# Nanobody design against a Micrococcales DUF6881 domain-containing protein

Target sequence: MISYLKVVWHHEFDDEPVFLFSEIEDGWEIRKVEKFRDGRSQYAGPEGSTGDTMLSETPMPSPAEIAEDPQFTLETIDTEDFDLEWRGAGGG

Starting nanobody, numbered sequentially along the chain: QVQLQESGGGLVQAGGSLRLSCAASGISLSSYDVAWYRQTPGKQRERIAIIPIINMIGYVDSVKGRFTISRDDAKNTMYLQMNSLIPEDTAVYYCNLEKVTYTDEEDFWGRGTQVTVSS

The two are predicted to dock like this:
Amino acid sequence: MISYLKVVWHHEFDDEPVFLFSEIEDGWEIRKVEKFRDGRSQYAGPEGSTGDTMLSETPMPSPAEIAEDPQFTLETIDTEDFDLEWRGAGGG
Amino acid sequence: QVQLQESGGGLVQAGGSLRLSCAASGISLSSYDVAWYRQTPGKQRERIAIIPIINMIGYVDSVKGRFTISRDDAKNTMYLQMNSLIPEDTAVYYCNLEKVTYTDEEDFWGRGTQVTVSS
């Protein structure tokens, strides 16, 4: 089963990603886009990655677990939303 | 009983590298934000690196590009790789596990390990 998430990470760092877009298959992240405050995007997937972005090496936490954490705002997105960000980051 | 045990500190020449480890017992890392802090005498403890429960990593500017935080949930251990060390990195380094929810707050600290960078 494939699902898609958008996570807003609320933090005070100057140059760290503020958005995560994930494509998740059976609990595992298989594609990822990280977007920064300045609009710059980086990606990771089966055919490569940019910058220091890398896929999760452990199963993703459940949506409920993410939603309980005040540092995050969680949004379920669809395939079209994810693919827009993926292409915008250069993923193909 | 939750315990966090740092290791890998010590004396190193400027330009050198150290790898700090923090082994957790009585608690699983997988449910917590993992972080490293440091403190110099007379100053407040400063968070320098964090991995929240999602694999998104944050560093303060003073260490970004030189330090790398990582976690190994299978070994229940987090790490801090410190490269290109400078005397200003001299401090006591602490590992930290934190979980904040709308109803609860958990916060666990190691005892700290001294890192001294000589010129």
């Amino acid at each position: 089963m494939i699902s898609y998430l958008k996570v807003v990470w609320h933090h005070e760092f100057d140059d760290e990603p503020v958005f995560l877009f994930s494509e998740i298959e059976d609990g595992w992240e298989i594609r990822k886009v990280e977007k920064f405050r300045d609009g710059r995007s980086q990606y990771a997937g089966p055919e490569g990655s940019t910058g220091d972005t890398m896929l999760s090496e452990t199963p993703m936490p459940s949506p409920a677990e993410i939603a309980e954490d005040p540092q995050f705002t969680l949004e379920t997105i669809d395939t079209e939303d994810f693919d827009l960000e993926w292409r915008g980051a250069g993923g193909g | 009983q939750v315990q966090l045990q740092e290791s890998g500190g010590g004396l190193v020449q400027a330009g050198g590298s150290l790898r700090l480890s923090c082994a957790a017992s009585g608690i699983s890392l997988s449910s917590y934000d993992v972080a490293w802090y440091r403190q110099t005498p007379g100053k407040q403890r400063e968070r320098i690196a964090i991995i929240p429960i999602i694999n998104m990593i944050g560093y303060v500017d003073s260490v970004k590009g030189r330090f790398t935080i990582s976690r190994d949930d299978a070994k229940n251990t987090m790490y801090l790789q410190m490269n290109s060390l400078i005397p200003e990195d001299t401090a006591v380094y602490y590992c930290n596990l934190e979980k904040v929810t709308y109803t609860d707050e958990e916060d666990f600290w190691g005892r700290g390990t001294q890192v001294t960078v000589s010129s």

All structures and effects on binding described here were computed, not measured.

## Contacts of CDR3 and CDR2

Y102S replaced a CDR3 tyrosine that lay against target E68 and P70. The design was predicted to bind worse than the starting nanobody, which remained the working design. Serine only grazed E68 and no longer rested on P70, so the loss probably came from removing the broad ring that had covered both.

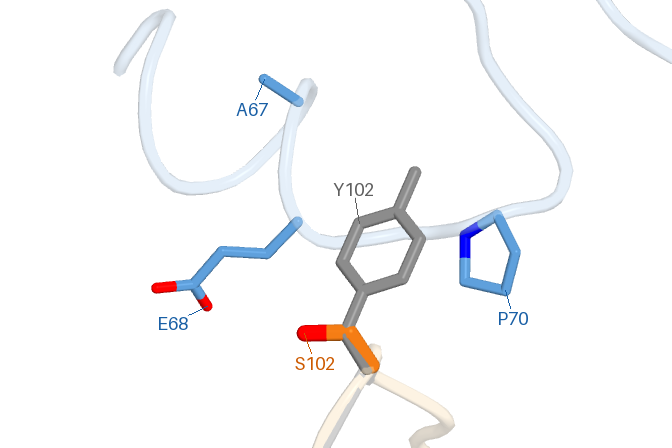
Y102S beside target A67, E68 and P70, with the old side chain in gray, the new one in orange and the target's residues in blue. The close-ups each come from a single predicted structure, whose polar contacts are dashed; only those that persist from model to model count as bonds in the text.

In CDR2, Y59W changed a residue that made a backbone hydrogen bond with target E16. Predicted affinity was far lower, and the complex could not be modelled reliably. A backbone bond does not require a particular side chain, but the bulkier indole may have been hard to fit without shifting the loop.

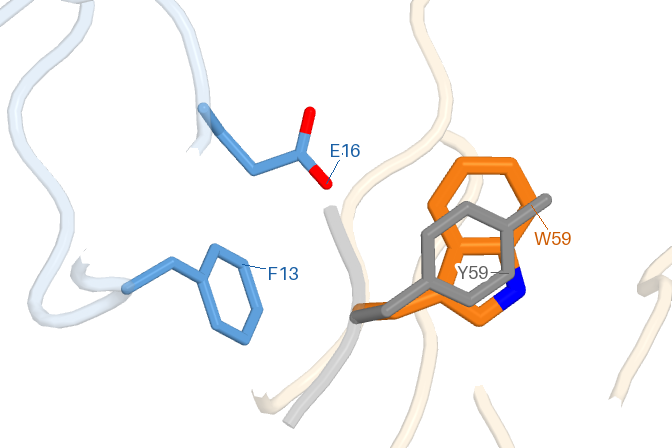
Y59W near target F13 and E16.

V100A shortened a CDR3 side chain that rested on target P70. This design was a much poorer predicted binder, with no dependable placement on the target. Valine's branched side chain may have been needed to fill space or to hold the loop's shape.

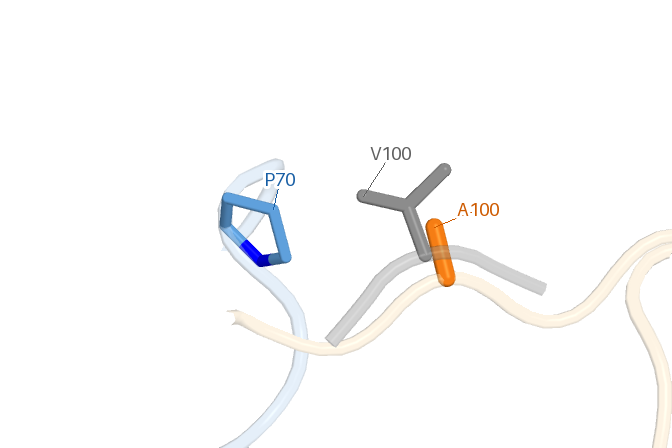
V100A next to target P70.

I53V removed one carbon from a CDR2 residue in contact with target P61 and F72. The result was predicted to bind far worse, and its position on the target was uncertain. Valine is also hydrophobic, so its shorter reach was a plausible cause.

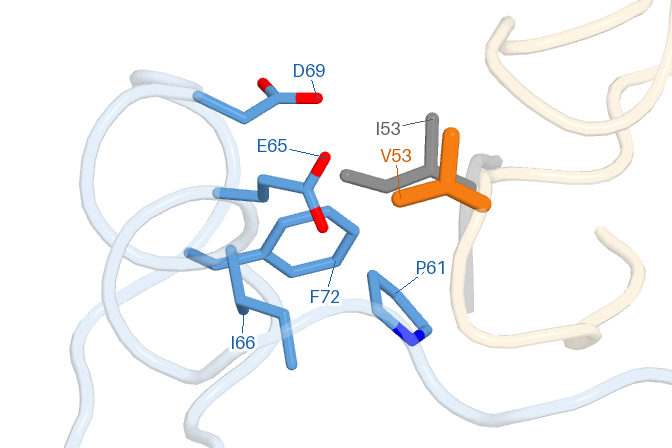
I53V among target P61, E65, I66, D69 and F72.

I50L/N55A/G58K/V100L combined replacements in CDR2 and CDR3. Binder I50 had lain against target W9 and F13, while N55 hydrogen-bonded to the backbones at target K32 and M54 and touched S56. Binder G58 had skimmed target W9, F13 and E16, and V100 sat on P70. Predicted affinity fell steeply, and no trustworthy complex emerged. A lysine might have crowded the space left by glycine, but the effects of the replacements could not be separated.

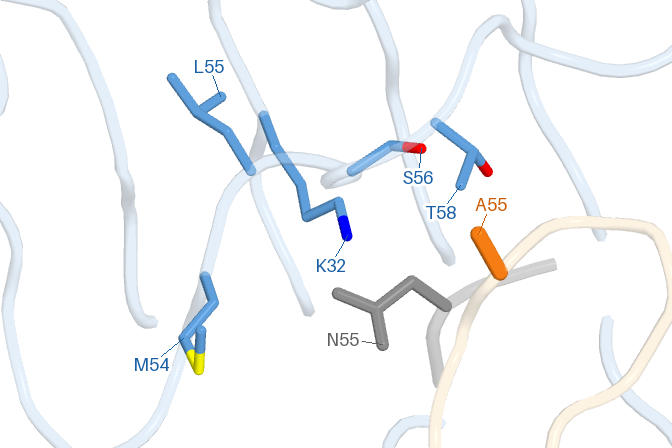
N55A with target K32, M54, L55, S56 and T58.

## CDR1 and CDR3 near the target's helix

S31F put an aromatic ring at a CDR1 position that had no consistent contact with the target. The design was predicted to bind much worse and had no reliable binding orientation. The contacts did not explain this, and the starting nanobody was still the working design.

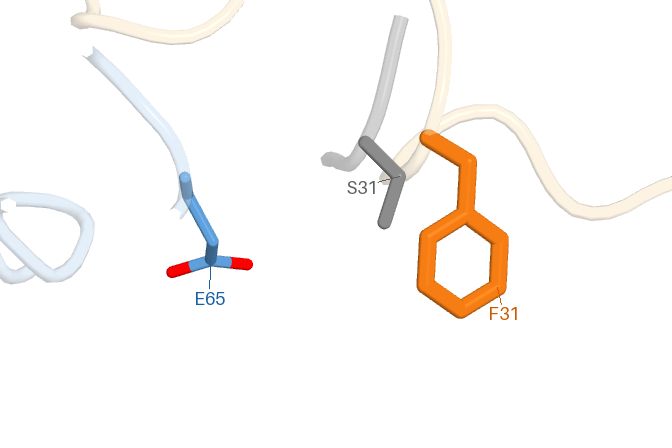
S31F near target E65.

K99R exchanged one positive side chain for another in CDR3, where the lysine had made no lasting contact. The variant was a better predicted binder and became the working design. Arginine formed salt bridges with target E68 and D69 and a hydrogen bond to the backbone of E65. Its flat guanidinium group can donate hydrogen bonds in several directions, which probably suited this acidic patch.

Elsewhere, binder Y102 gained a backbone-to-backbone hydrogen bond with target E68, and binder K64 settled against target E16. Binder I54 lost its contact with target L20, as did V100 with target P70.

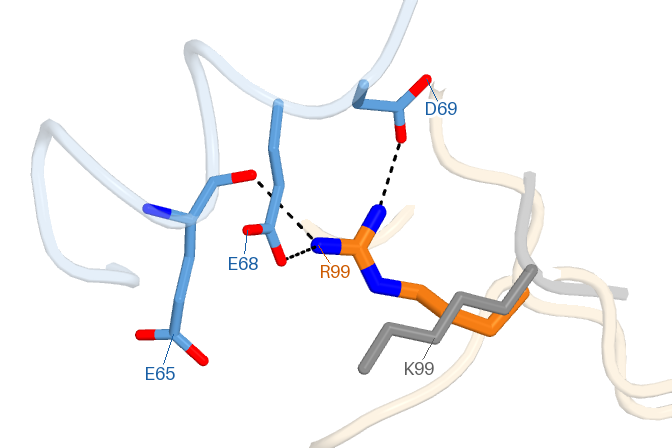
K99R facing target E65, E68 and D69.

R99H then replaced the arginine that engaged target E65, E68 and D69. Predicted affinity was much lower, and the model gave no credible arrangement of the pair. Histidine is shorter than arginine or lysine and mostly uncharged at neutral pH, so it may have been a poor match for the acidic surroundings. Arginine was retained.

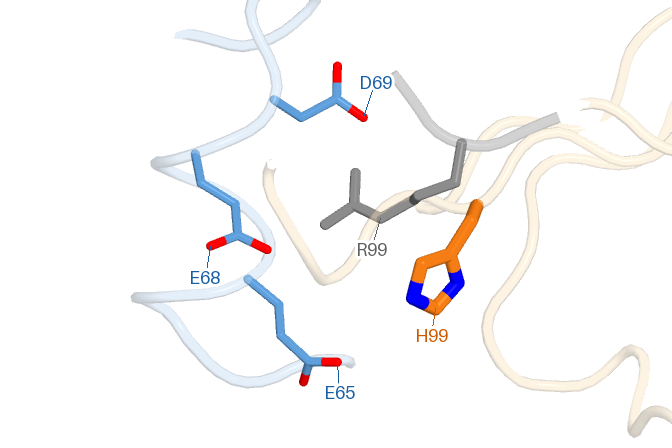
R99H laid onto the earlier design's pose, with target E65, E68 and D69.

## CDR2 and the surrounding loops

I57R changed a CDR2 residue that only brushed target W9 and E16. The design was predicted to bind better and took over as the working design, now carrying I57R/K99R. The arginine lay against target M54 and formed no salt bridge, which suggested that its long side chain helped by reaching a new surface.

Neighboring contacts also moved, and may have contributed. Binder I54 regained target L20 but lost P61, binder M56 met target E34, and binder N55 lost its hydrogen bond to the backbone of target M54.

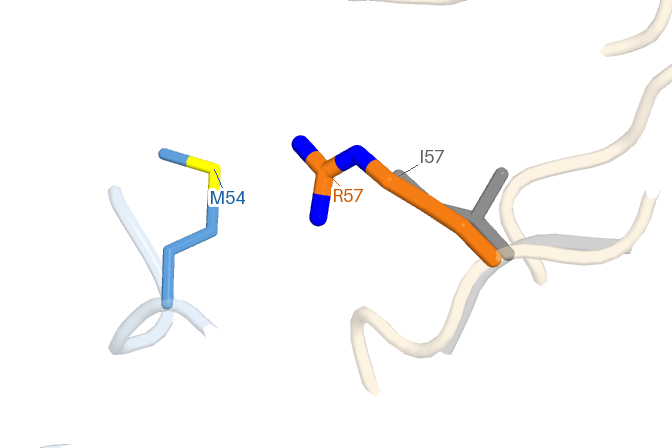
I57R beside target M54.

P52T/N55G/Y59H/V100T altered CDR2 and CDR3 together. Binder P52 had rested on target W9 and F72, N55 had a backbone hydrogen bond with target K32 and touched S56, and Y59 had its backbone bond with target E16. Binder V100 by now only skirted target E68, D69 and P70. Predicted affinity was higher, and the whole set was carried into the working design.

The new residues largely kept the old contacts, although G55 no longer touched target S56. The gains lay elsewhere: binder I54 reached target M60 and P61, and binder S30 met target T58. Removing a proline and adding a glycine might have let CDR2 seat itself more closely, but no single replacement could be credited.

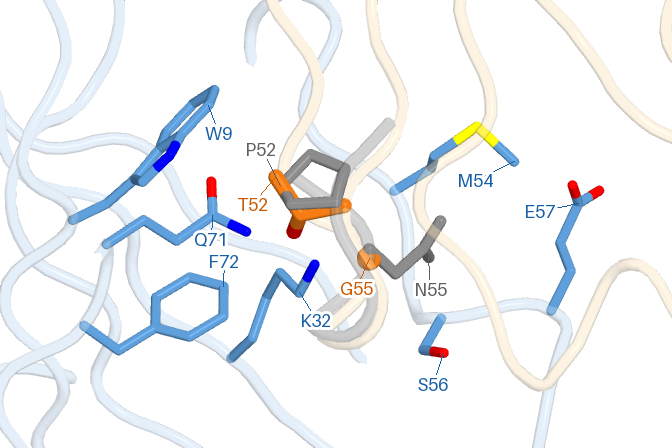
N55G and P52T with target W9, K32, M54, S56, E57, Q71 and F72.

S30M lengthened the CDR1 residue that now touched target T58. The design was predicted to bind about as well, and serine stayed. Methionine reached both T58 and P59 of the target, so extra contact at this spot apparently added little.

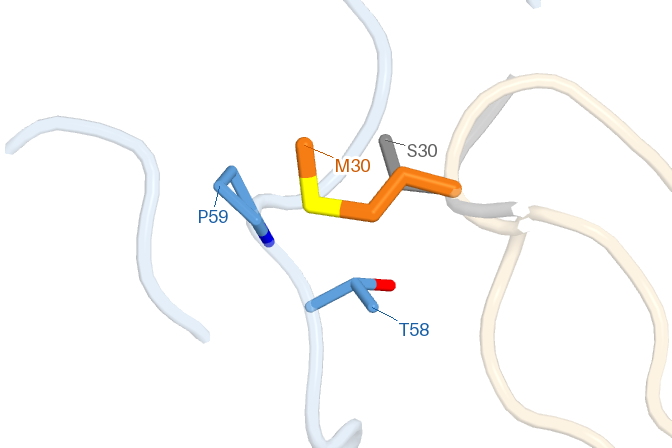
S30M beside target T58 and P59.

D33A/I54R/M56F/Y102F involved each of the CDRs. Binder D33 had hydrogen-bonded to target Q71 while sitting near the like-charged D69. Binder I54 had nestled among target V7, L20, M60, P61, I66 and F72, and M56 against target W9, P17 and L20. Binder Y102 had covered target E68 and P70 and shared a backbone bond with E68.

This was a far poorer predicted binder, with no well-defined complex, and it was dropped. Placing a charged arginine in the hydrophobic pocket that held I54 was a likely problem, though that replacement was never tested alone.

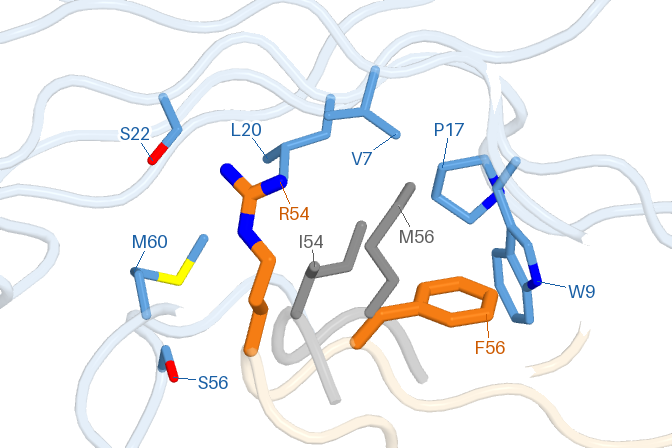
I54R and M56F laid onto the earlier design's pose, with target V7, W9, P17, L20, S22, S56 and M60.

## The target surface from P61 to F72

R99K restored the original lysine in place of the arginine that bonded with target E65, E68 and D69. Predicted affinity was essentially unchanged, and the working design kept arginine. Lysine again made no persistent contact, so the salt bridges appeared dispensable in this background. Perhaps the intervening replacements now held the complex in place without them. Both long, positive side chains were thus tolerated here, whereas histidine had not been in an earlier background.

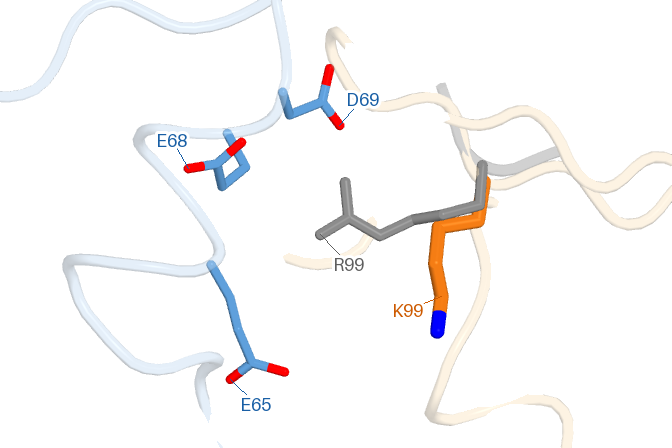
R99K with target E65, E68 and D69.

I53L swapped in an isomer at the CDR2 position touching target P61 and F72. The design was neither a better nor a poorer predicted binder, and isoleucine was kept. Leucine held on to P61 but not F72. Together with the earlier valine result, this suggested that side-chain size mattered more than the contact with F72, although the backgrounds differed.

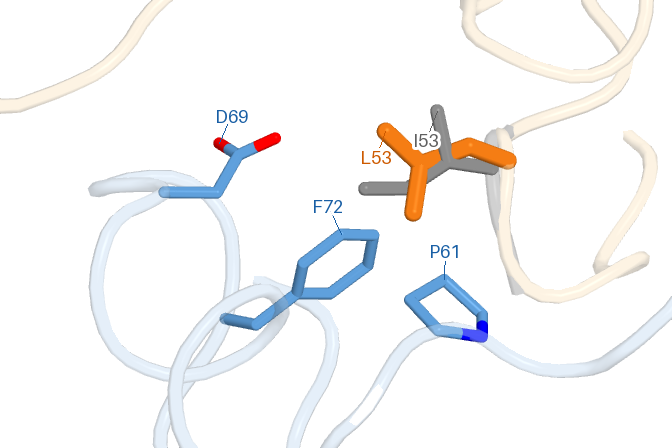
I53L near target P61, D69 and F72.

T100V reversed the CDR3 replacement at a position in light contact with target E68, D69 and P70. Predicted affinity stayed about level, so threonine remained. Valine made the same glancing contacts, implying that V100T had contributed little to the earlier combined gain. Threonine and valine share a branched shape that alanine lacks, which may have mattered more than polarity.

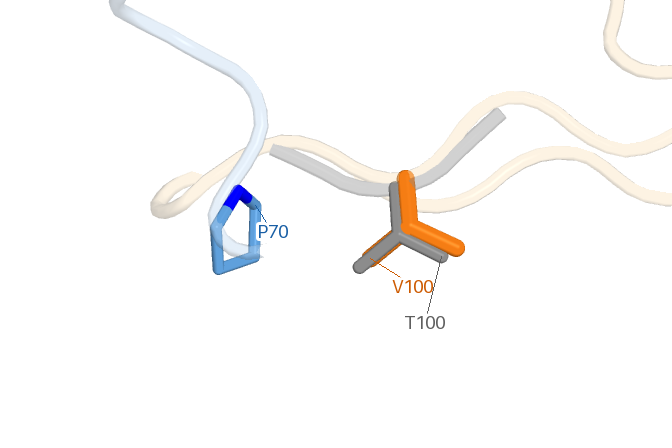
T100V next to target P70.

T52S/I53R/H59V/Y102I changed residues in CDR2 and CDR3. Binder T52 had touched target W9 and F72, I53 had touched target P61 and F72, and H59 had made the backbone bond with target E16. Binder Y102 had lain over target E68 and P70, with a backbone bond to E68. The design was predicted to bind far worse and could not be placed with confidence. A charge at binder position 53 or the loss of the rings at 59 and 102 could have been responsible, but their shares were unresolved.

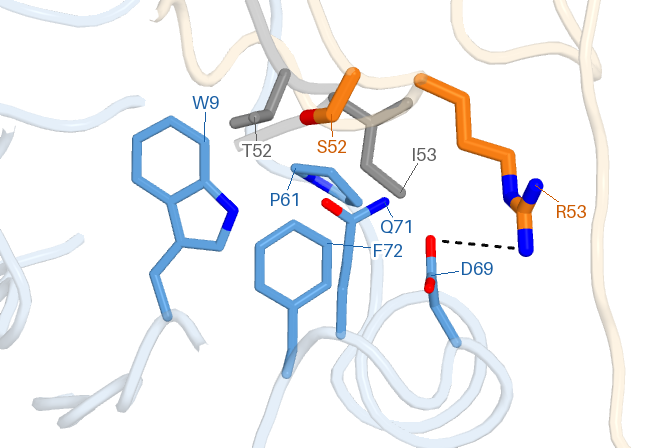
I53R and T52S with target W9, P61, D69, Q71 and F72.

## The whole interface

The best design overall carried P52T/N55G/I57R/Y59H/K99R/V100T. It was predicted to bind far better than the starting nanobody, and its interface was modelled with confidence.

Final sequence: QVQLQESGGGLVQAGGSLRLSCAASGISLSSYDVAWYRQTPGKQRERIAIITIIGMRGHVDSVKGRFTISRDDAKNTMYLQMNSLIPEDTAVYYCNLERTTYTDEEDFWGRGTQVTVSS

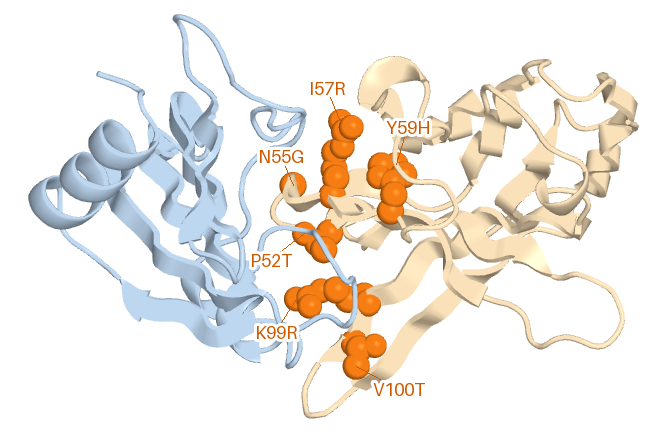
The final complex, with the target in pale blue, the binder in pale orange and the side chains that differ from the start as orange spheres.

The predictions favored a largely hydrophobic CDR2 at the heart of the interface. Binder I50, T52, I54 and M56 covered the target surface around W9, L20 and F72, with I54 making the broadest contact. Position 53 took isoleucine or leucine against target P61, and arginine at 57 reached target M54. Binder positions 55 and 59 supplied backbone hydrogen bonds, which glycine and histidine preserved. Outside CDR2, binder D33 hydrogen-bonded to target Q71 and framework K64 formed a salt bridge with target E16, though neither was probed alone.

Along the target's acidic E65–D69 stretch, the predictions favored a long, positive side chain at binder position 99, valine or threonine at 100, and tyrosine over serine at 102. They argued against smaller side chains at 53, 100 and 102, histidine at 99, and added aromatic bulk at 31 or 59. Arginine at 53 or 54 also looked best avoided, although that evidence came only from combined replacements.